Target, a bacterial 8-oxo-dGTP diphosphatase or a domain of one: MNPVKKVYAYVVRYVEGEPQILTLQPLENLSDLRVPRRILKNQEDTYSSVLQEVKDQTGIEEFEDMTFVTDDLWKSEDGNLYHRFFYRLVTADESGEVSDSDDFHMQWISREEQVPFQEGYGDYISRVF

Starting minibinder, 86 residues: QFVTKEEEDEMYRLLDKYDDEFLEGVFEEAIERFLSEEQYERNKEDLEDFLEDGVPPQGLFFLVQQPGAVSAEEFIEFFEEYAAEQ

Here is the predicted structure of the unmutated complex.
Amino acid sequence: MNPVKKVYAYVVRYVEGEPQILTLQPLENLSDLRVPRRILKNQEDTYSSVLQEVKDQTGIEEFEDMTFVTDDLWKSEDGNLYHRFFYRLVTADESGEVSDSDDFHMQWISREEQVPFQEGYGDYISRVF
Amino acid sequence: QFVTKEEEDEMYRLLDKYDDEFLEGVFEEAIERFLSEEQYERNKEDLEDFLEDGVPPQGLFFLVQQPGAVSAEEFIEFFEEYAAEQ
Repeated sequence: MNPVKKVYAYVVRYVEGEPQILTLQPLENLSDLRVPRRILKNQEDTYSSVLQEVKDQTGIEEFEDMTFVTDDLWKSEDGNLYHRFFYRLVTADESGEVSDSDDFHMQWISREEQVPFQEGYGDYISRVF
Repeated sequence: QFVTKEEEDEMYRLLDKYDDEFLEGVFEEAIERFLSEEQYERNKEDLEDFLEDGVPPQGLFFLVQQPGAVSAEEFIEFFEEYAAEQ
């Protein structure tokens, strides 16, 4: 059985030389945080898909840097098998506000903020902070 | 959950037989019938992604892999019943 392909975006900005990462908090119940993510179909390119998802979710279209962080084979608590791809995307816009979406409160977190992520979302965050 | 080779082959055969619109209907009905409210909420975004641009083979296997939701045998029986109603 083929794993489901899933991309995750760690969107980073620098404020006075210190990194912050963009997080999404579900508005419905203010649960633990996410980052932009997307399920991929078989023929979709991971690089293009993560850029499109970040644009769709946040409105951010331009980045100073974009790097592939890692991939893995991962089994969720529900038993679903994923092939996950993690990207780091650096935006130059230190003052850029990201508007809340219909479903999420958008917030930039600093390294000092110890925030809970939903299952799997924070797994490689230490590589980009 | 375990899926036998025969069950896997049958699921792929069913996927190849029907168009995307039909498979979307099967997937939506299966979500409603087989997933608990808790399973749905935990997987809501992924399930929605599967529905957006056509249901890939991985979407059907996603449902039968959910612990306690539906076996592959039960899913195949449901699919055939759904198809017979059209």

The site combines the target's N-terminus, a basic stretch from Arg34 to Lys41, and the segment from Asp78 to Tyr82. The binder faces it mainly with helices 3 and 4 and the loop between them. All structures and effects on binding here are computed, not measured. Each mutant is compared with the parent sequence, meaning the best design up to that point.

Basically, Val55→Asn + Phe62→Tyr pushes predicted binding downward. In the parent, loop residue Val55 has no lasting target contact, while Phe62 in helix 4 rests on target Asn80. The mutant cannot be placed reliably, so its contacts are unknown, but the added hydroxyl may suit that packing spot poorly.

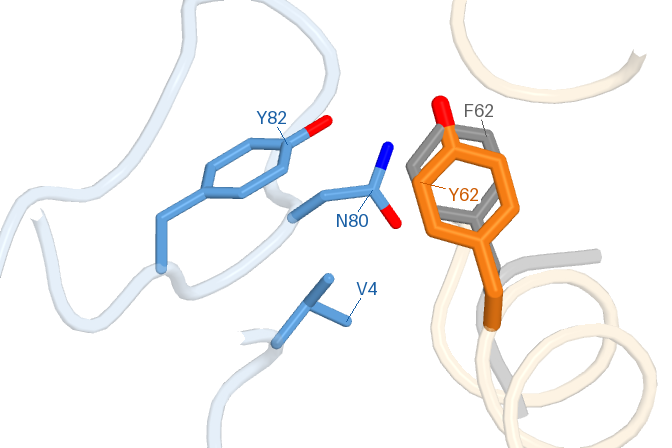
Phe62→Tyr beside target Val4, Asn80 and Tyr82, with the old side chain gray, the new one orange and target residues blue. In every panel, a dashed line is a polar contact in that particular model; the discussion ignores those that don't recur across predictions.

Tyr12→Pro + Pro67→Ser in the binder leaves predicted binding about as it is. Tyr12 in helix 1 only grazes target Asn2, and Pro67 in helix 4 lies against target Asp78. Neither replacement keeps a steady contact, suggesting that these contribute little.

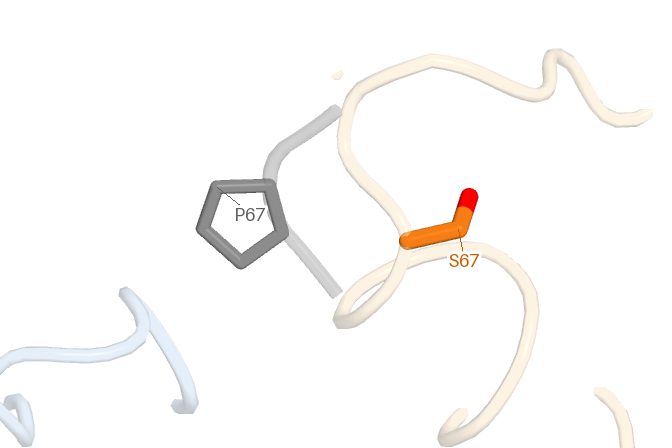
Pro67→Ser, with the old binder laid onto the new pose and no target residue near enough to draw.

For Asp49→Gln + Gln66→Tyr, the computed result is a loss relative to the parent. Asp49 in helix 3 forms a salt bridge with target Arg37, packs against Ile39 and hydrogen-bonds to its backbone. Gln66 in helix 4 hydrogen-bonds to target Asn80. No dependable pose emerges; losing the charge or adding a bulky ring could each be responsible.

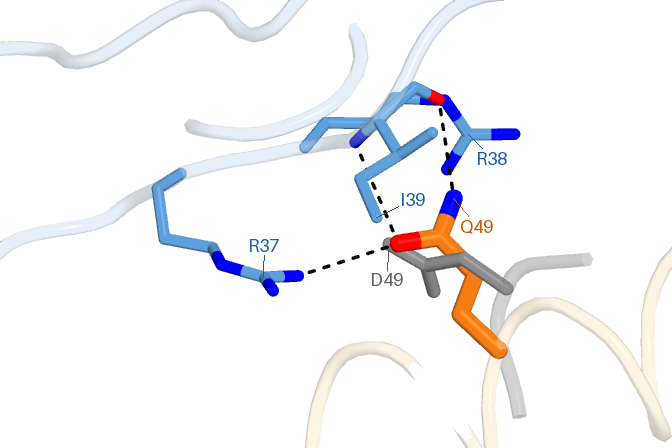
Asp49→Gln with target Arg37, Arg38 and Ile39.

Our calculations indicate that Arg42→Glu + Pro67→Gln disfavors complex formation. The parent's Arg42, in helix 3, pairs with target Asp78, which Pro67 also touches. The mutant's placement is uncertain, but reversing the charge plausibly turns that attraction into repulsion.

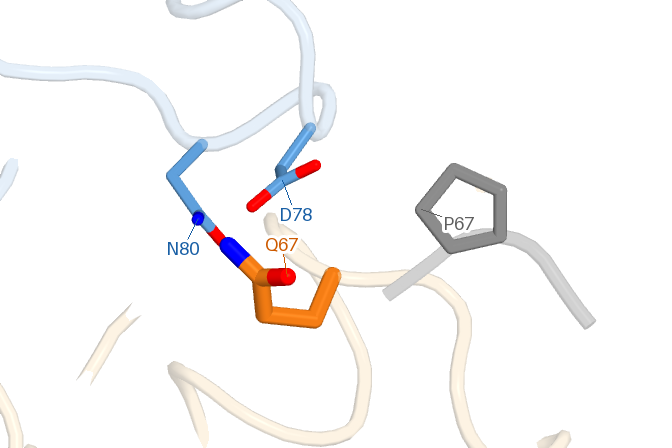
Pro67→Gln near target Asp78 and Asn80, with the mutant laid onto the parent's pose.

Asp46→Asn + Gln65→Ala lowers predicted binding. Asp46 in helix 3 bridges to target Lys6 and Arg37, packs against Ile39 and hydrogen-bonds to Tyr82, while Gln65 in helix 4 leans on target Met1. The model finds no convincing arrangement for the mutant. Asparagine keeps aspartate's shape but cannot form salt bridges, and alanine offers less packing surface, so both may cost something.

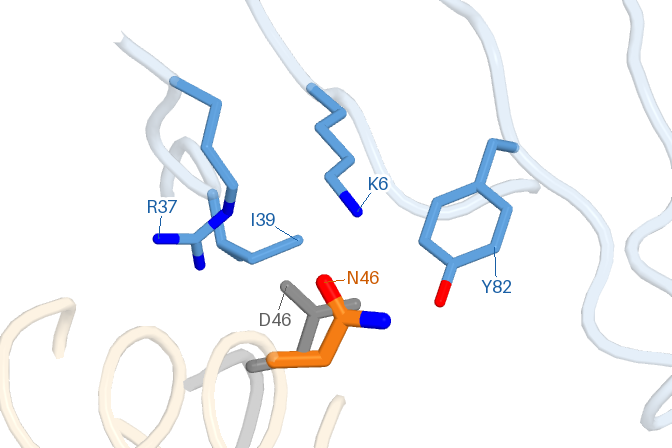
Asp46→Asn among target Lys6, Arg37, Ile39 and Tyr82, with the mutant laid onto the parent's pose.

Gln58→Glu + Pro67→Leu, both in helix 4, strengthens predicted binding, and this mutant becomes the parent. Position 58 trades packing on target Val4 for a hydrogen bond to the backbone of target Asn42, while Leu67 just brushes target Asn80 instead of lying on Asp78.

The whole pose shifts. Binder Asn43 moves its hydrogen bond from target Asp78 to Asn80, and binder Glu45 gains packing on target Arg37 and a hydrogen bond to Tyr121. Binder Asp46 loses its bridge to Arg37, but binder Glu41 escapes the like charge of target Glu28. The benefit may come from this resettling and cannot be assigned to either change alone.

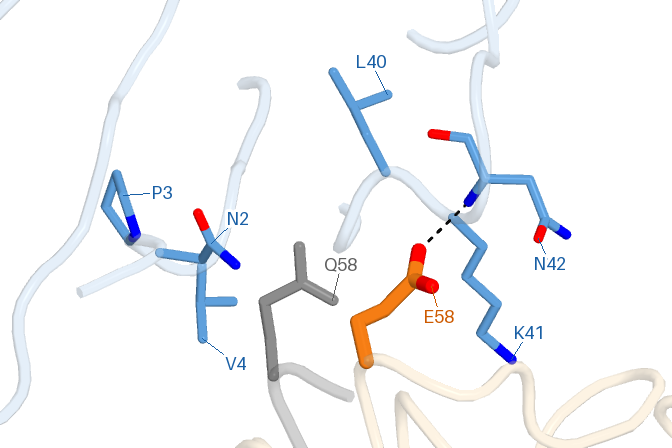
Gln58→Glu with target Val4, Leu40, Lys41 and Asn42.

For Glu41→Lys + Val55→Pro, the prediction is weaker binding than the parent's. Neither binder Glu41 in helix 3 nor Val55 holds a steady target contact, and the mutant's pose is unresolved, so contacts do not explain the loss.

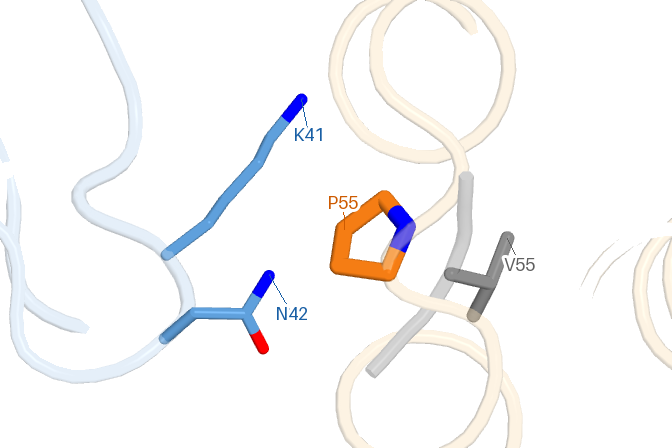
Val55→Pro near target Lys41 and Asn42.

Our calculations indicate that Glu45→Gln + Phe62→Tyr strongly disfavors the complex. Glu45 in helix 3 forms salt bridges with target Arg34 and Arg37 and a hydrogen bond with Tyr121, and Phe62 now sits against target Val4. No trustworthy pose is found. A neutral amide probably serves the arginines poorly, although Tyr62 has now appeared in two weaker mutants and may share the blame.

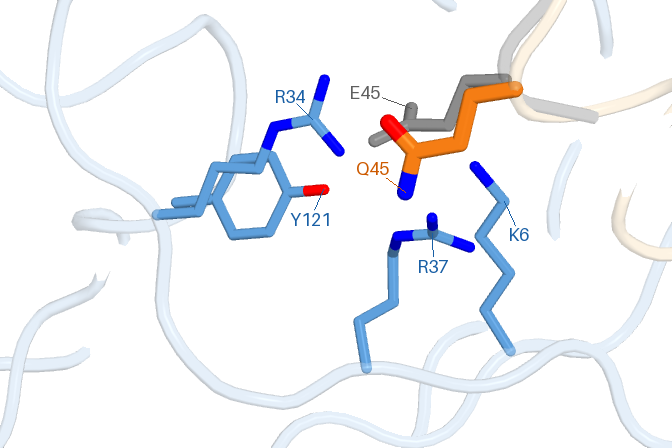
Glu45→Gln with target Lys6, Arg34, Arg37 and Tyr121, with the mutant laid onto the parent's pose.

Basically, Val55→Ala + Pro56→Ile pushes predicted binding far upward, and both changes are carried forward. Ala55 packs against target Lys41, a role previously held by Pro56 at the start of helix 4, while Ile56 has no regular target contact.

Binder Asp49, Phe50 and Glu52 lose their backbone hydrogen bonds to Lys41. Binder Asp53 gains packing on target Arg38 and a hydrogen bond to the Ile39 backbone, despite approaching the like-charged target Glu53. A smaller side chain and the removal of a rigid proline may let the loop fit this strand better.

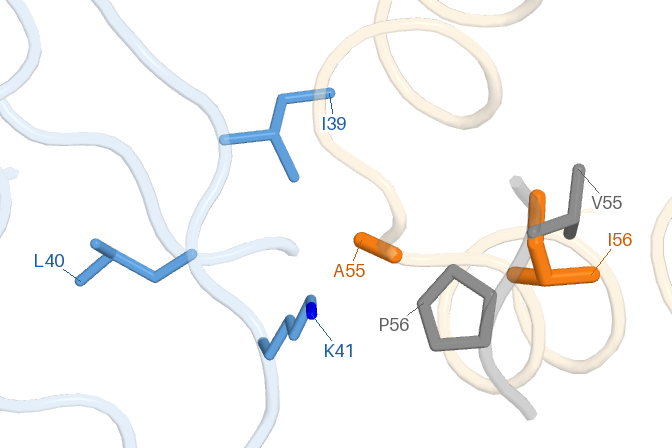
Val55→Ala + Pro56→Ile beside target Ile39, Leu40 and Lys41, with the old binder laid onto the new pose.

Asp46→Phe + Phe62→Ile in the binder greatly weakens predicted binding. Asp46 pairs with target Lys6 and both hydrogen-bonds to and packs against Tyr82, while Phe62 covers target Val4 and Asn80. The mutant has no reliable placement. Phenylalanine cannot make aspartate's polar bonds, and isoleucine may fill the ring's space badly.

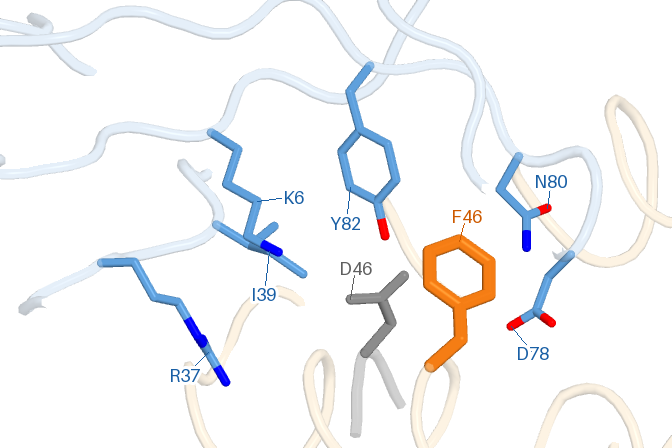
Asp46→Phe with target Lys6, Arg37, Ile39 and Tyr82.

For Ala55→Gly + Gln65→Phe, the computed result is a large loss. Gly55 keeps only a trace of alanine's contact with target Lys41. Gln65 packs on target Met1 and Asn2 and hydrogen-bonds to Asn2's side chain and backbone, whereas Phe65 merely skims Met1. New packing by binder Tyr12 on target Asn42, and binder Asp53 on target Ile39, apparently cannot compensate.

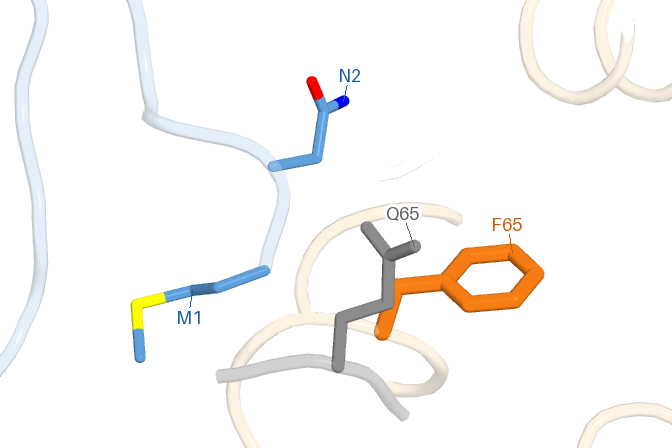
Gln65→Phe with target Met1 and Asn2.

Our calculations indicate that Glu58→Gln + Gln66→Asn heavily disfavors binding. Gln58 still packs on target Lys41 and hydrogen-bonds to Asn42, but its backbone partner switches from Asn42 to Leu40, and binder Ala55 slides from Lys41 to Ile39. Gln66 packs on target Met1 and Leu81 and hydrogen-bonds to the backbones of Asn2 and Leu81. Asn66, a methylene shorter, makes only glancing contacts, which suggests that reach matters here.

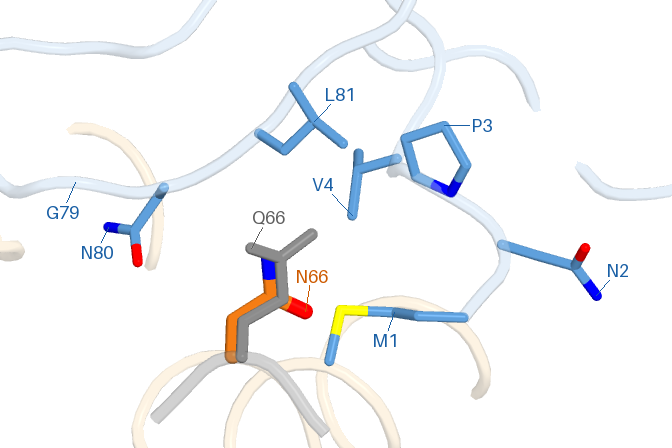
Gln66→Asn among target Met1, Asn2, Asn80 and Leu81.

Phe50→Gly + Gln66→Asn drives predicted binding sharply downward. Phe50 in helix 3 lies across target Val4 and Ile39. Glycine removes that hydrophobic cover and may loosen the helix, but the pose is indeterminate, and the shortened side chain at 66 could also account for the drop.

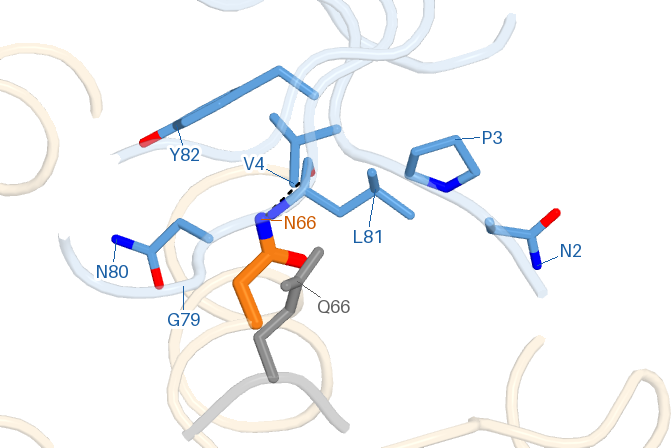
Gln66→Asn with target Asn2, Val4, Asn80 and Leu81.

Gly54→Asp + Gln66→His in the binder is predicted to weaken binding greatly. Loop position 54 has only marginal contact with target Lys41 either way. His66 keeps the backbone hydrogen bonds to target Asn2 and Leu81 and packs on Pro3, Val4 and Leu81, though no longer on Met1. Binder Gln65 loses its bond to the Asn2 backbone. These modest differences hardly explain so large a loss; the loop may need glycine's flexibility.

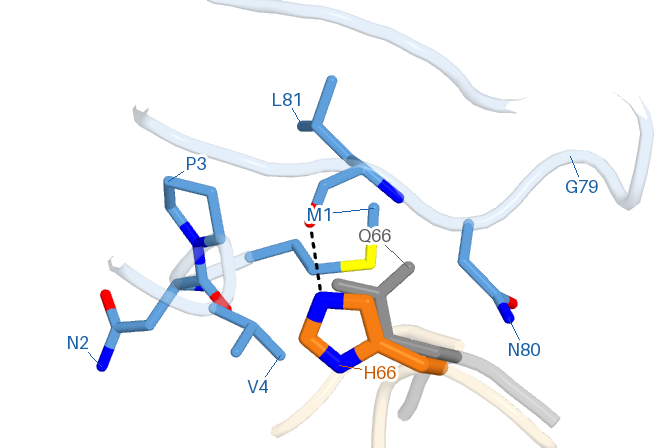
Gln66→His among target Asn2, Pro3, Val4 and Leu81.

For Gln1→Trp + Leu67→Phe, predicted binding falls far below the parent's. The binder's N-terminal Gln1 scarcely meets target Met1, and Leu67 only grazes target Asn80. The mutant cannot be positioned with confidence. The larger rings might crowd the interface, but such faint contacts offer no clear explanation.

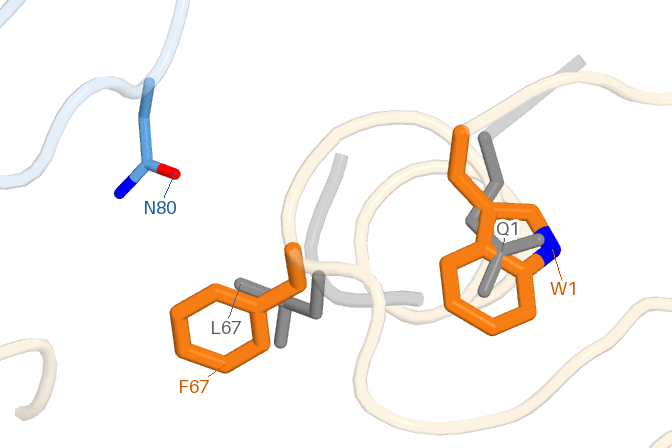
Gln1→Trp + Leu67→Phe, with target Asn80 drawn.

Our calculations indicate that Pro57→Ser + Ser71→Pro favors complex formation, and both changes are kept. Neither position 57 in helix 4 nor position 71 in the following loop contacts the target steadily, before or after. However, binder Asp20 in helix 2 gains a salt bridge with target Lys41, so the effect is probably indirect, through the binder's shape.

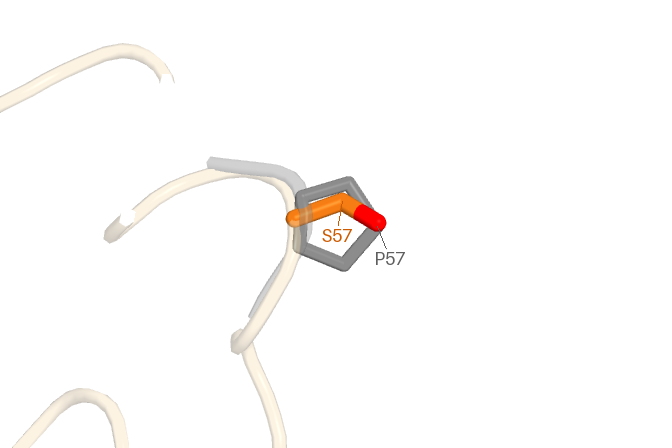
Pro57→Ser, with no target residue near enough to draw.

This mutant is the best design overall, with a confidently modelled interface and predicted binding far stronger than at the start. It carries Val55→Ala + Pro56→Ile + Pro57→Ser + Gln58→Glu + Pro67→Leu + Ser71→Pro.

Final sequence: QFVTKEEEDEMYRLLDKYDDEFLEGVFEEAIERFLSEEQYERNKEDLEDFLEDGAISEGLFFLVQQLGAVPAEEFIEFFEEYAAEQ

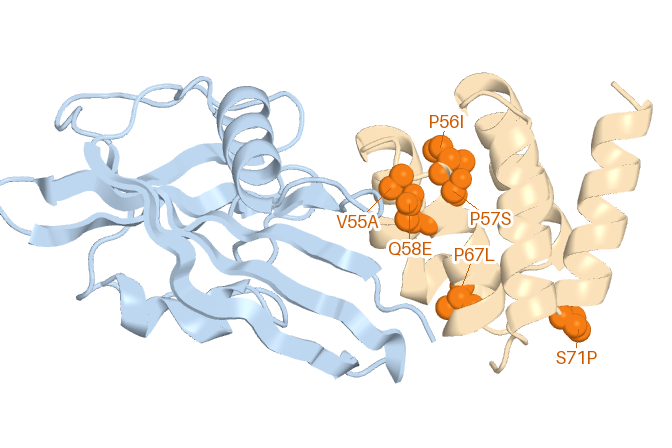
The final complex, with the target pale blue, the binder pale orange and side chains that differ from the start as orange spheres.

Because the changes come in pairs, preferences at single positions are inferences. The predictions favor acidic binder residues against the target's basic face: Glu45 for Arg34 and Arg37, Asp46 for Lys6 and Tyr82, Asp49 for Arg37, and Asp20 for Lys41. They favor phenylalanine at binder positions 50 and 62, covering target Val4, Ile39 and Asn80, and glutamine at 65 and 66, long and polar enough to bond with target Asn2 and Leu81. Near target Lys41 and Asn42, they favor binder Gly54, a small Ala55 and Glu58, with no proline at 56 or 57.

On the same computed evidence, avoid neutralizing the acids at binder positions 45, 46, 49 and 58, reversing the charge of binder Arg42 beside target Asp78, replacing either interface phenylalanine, or exchanging glutamines 65 and 66 for shorter or aromatic side chains.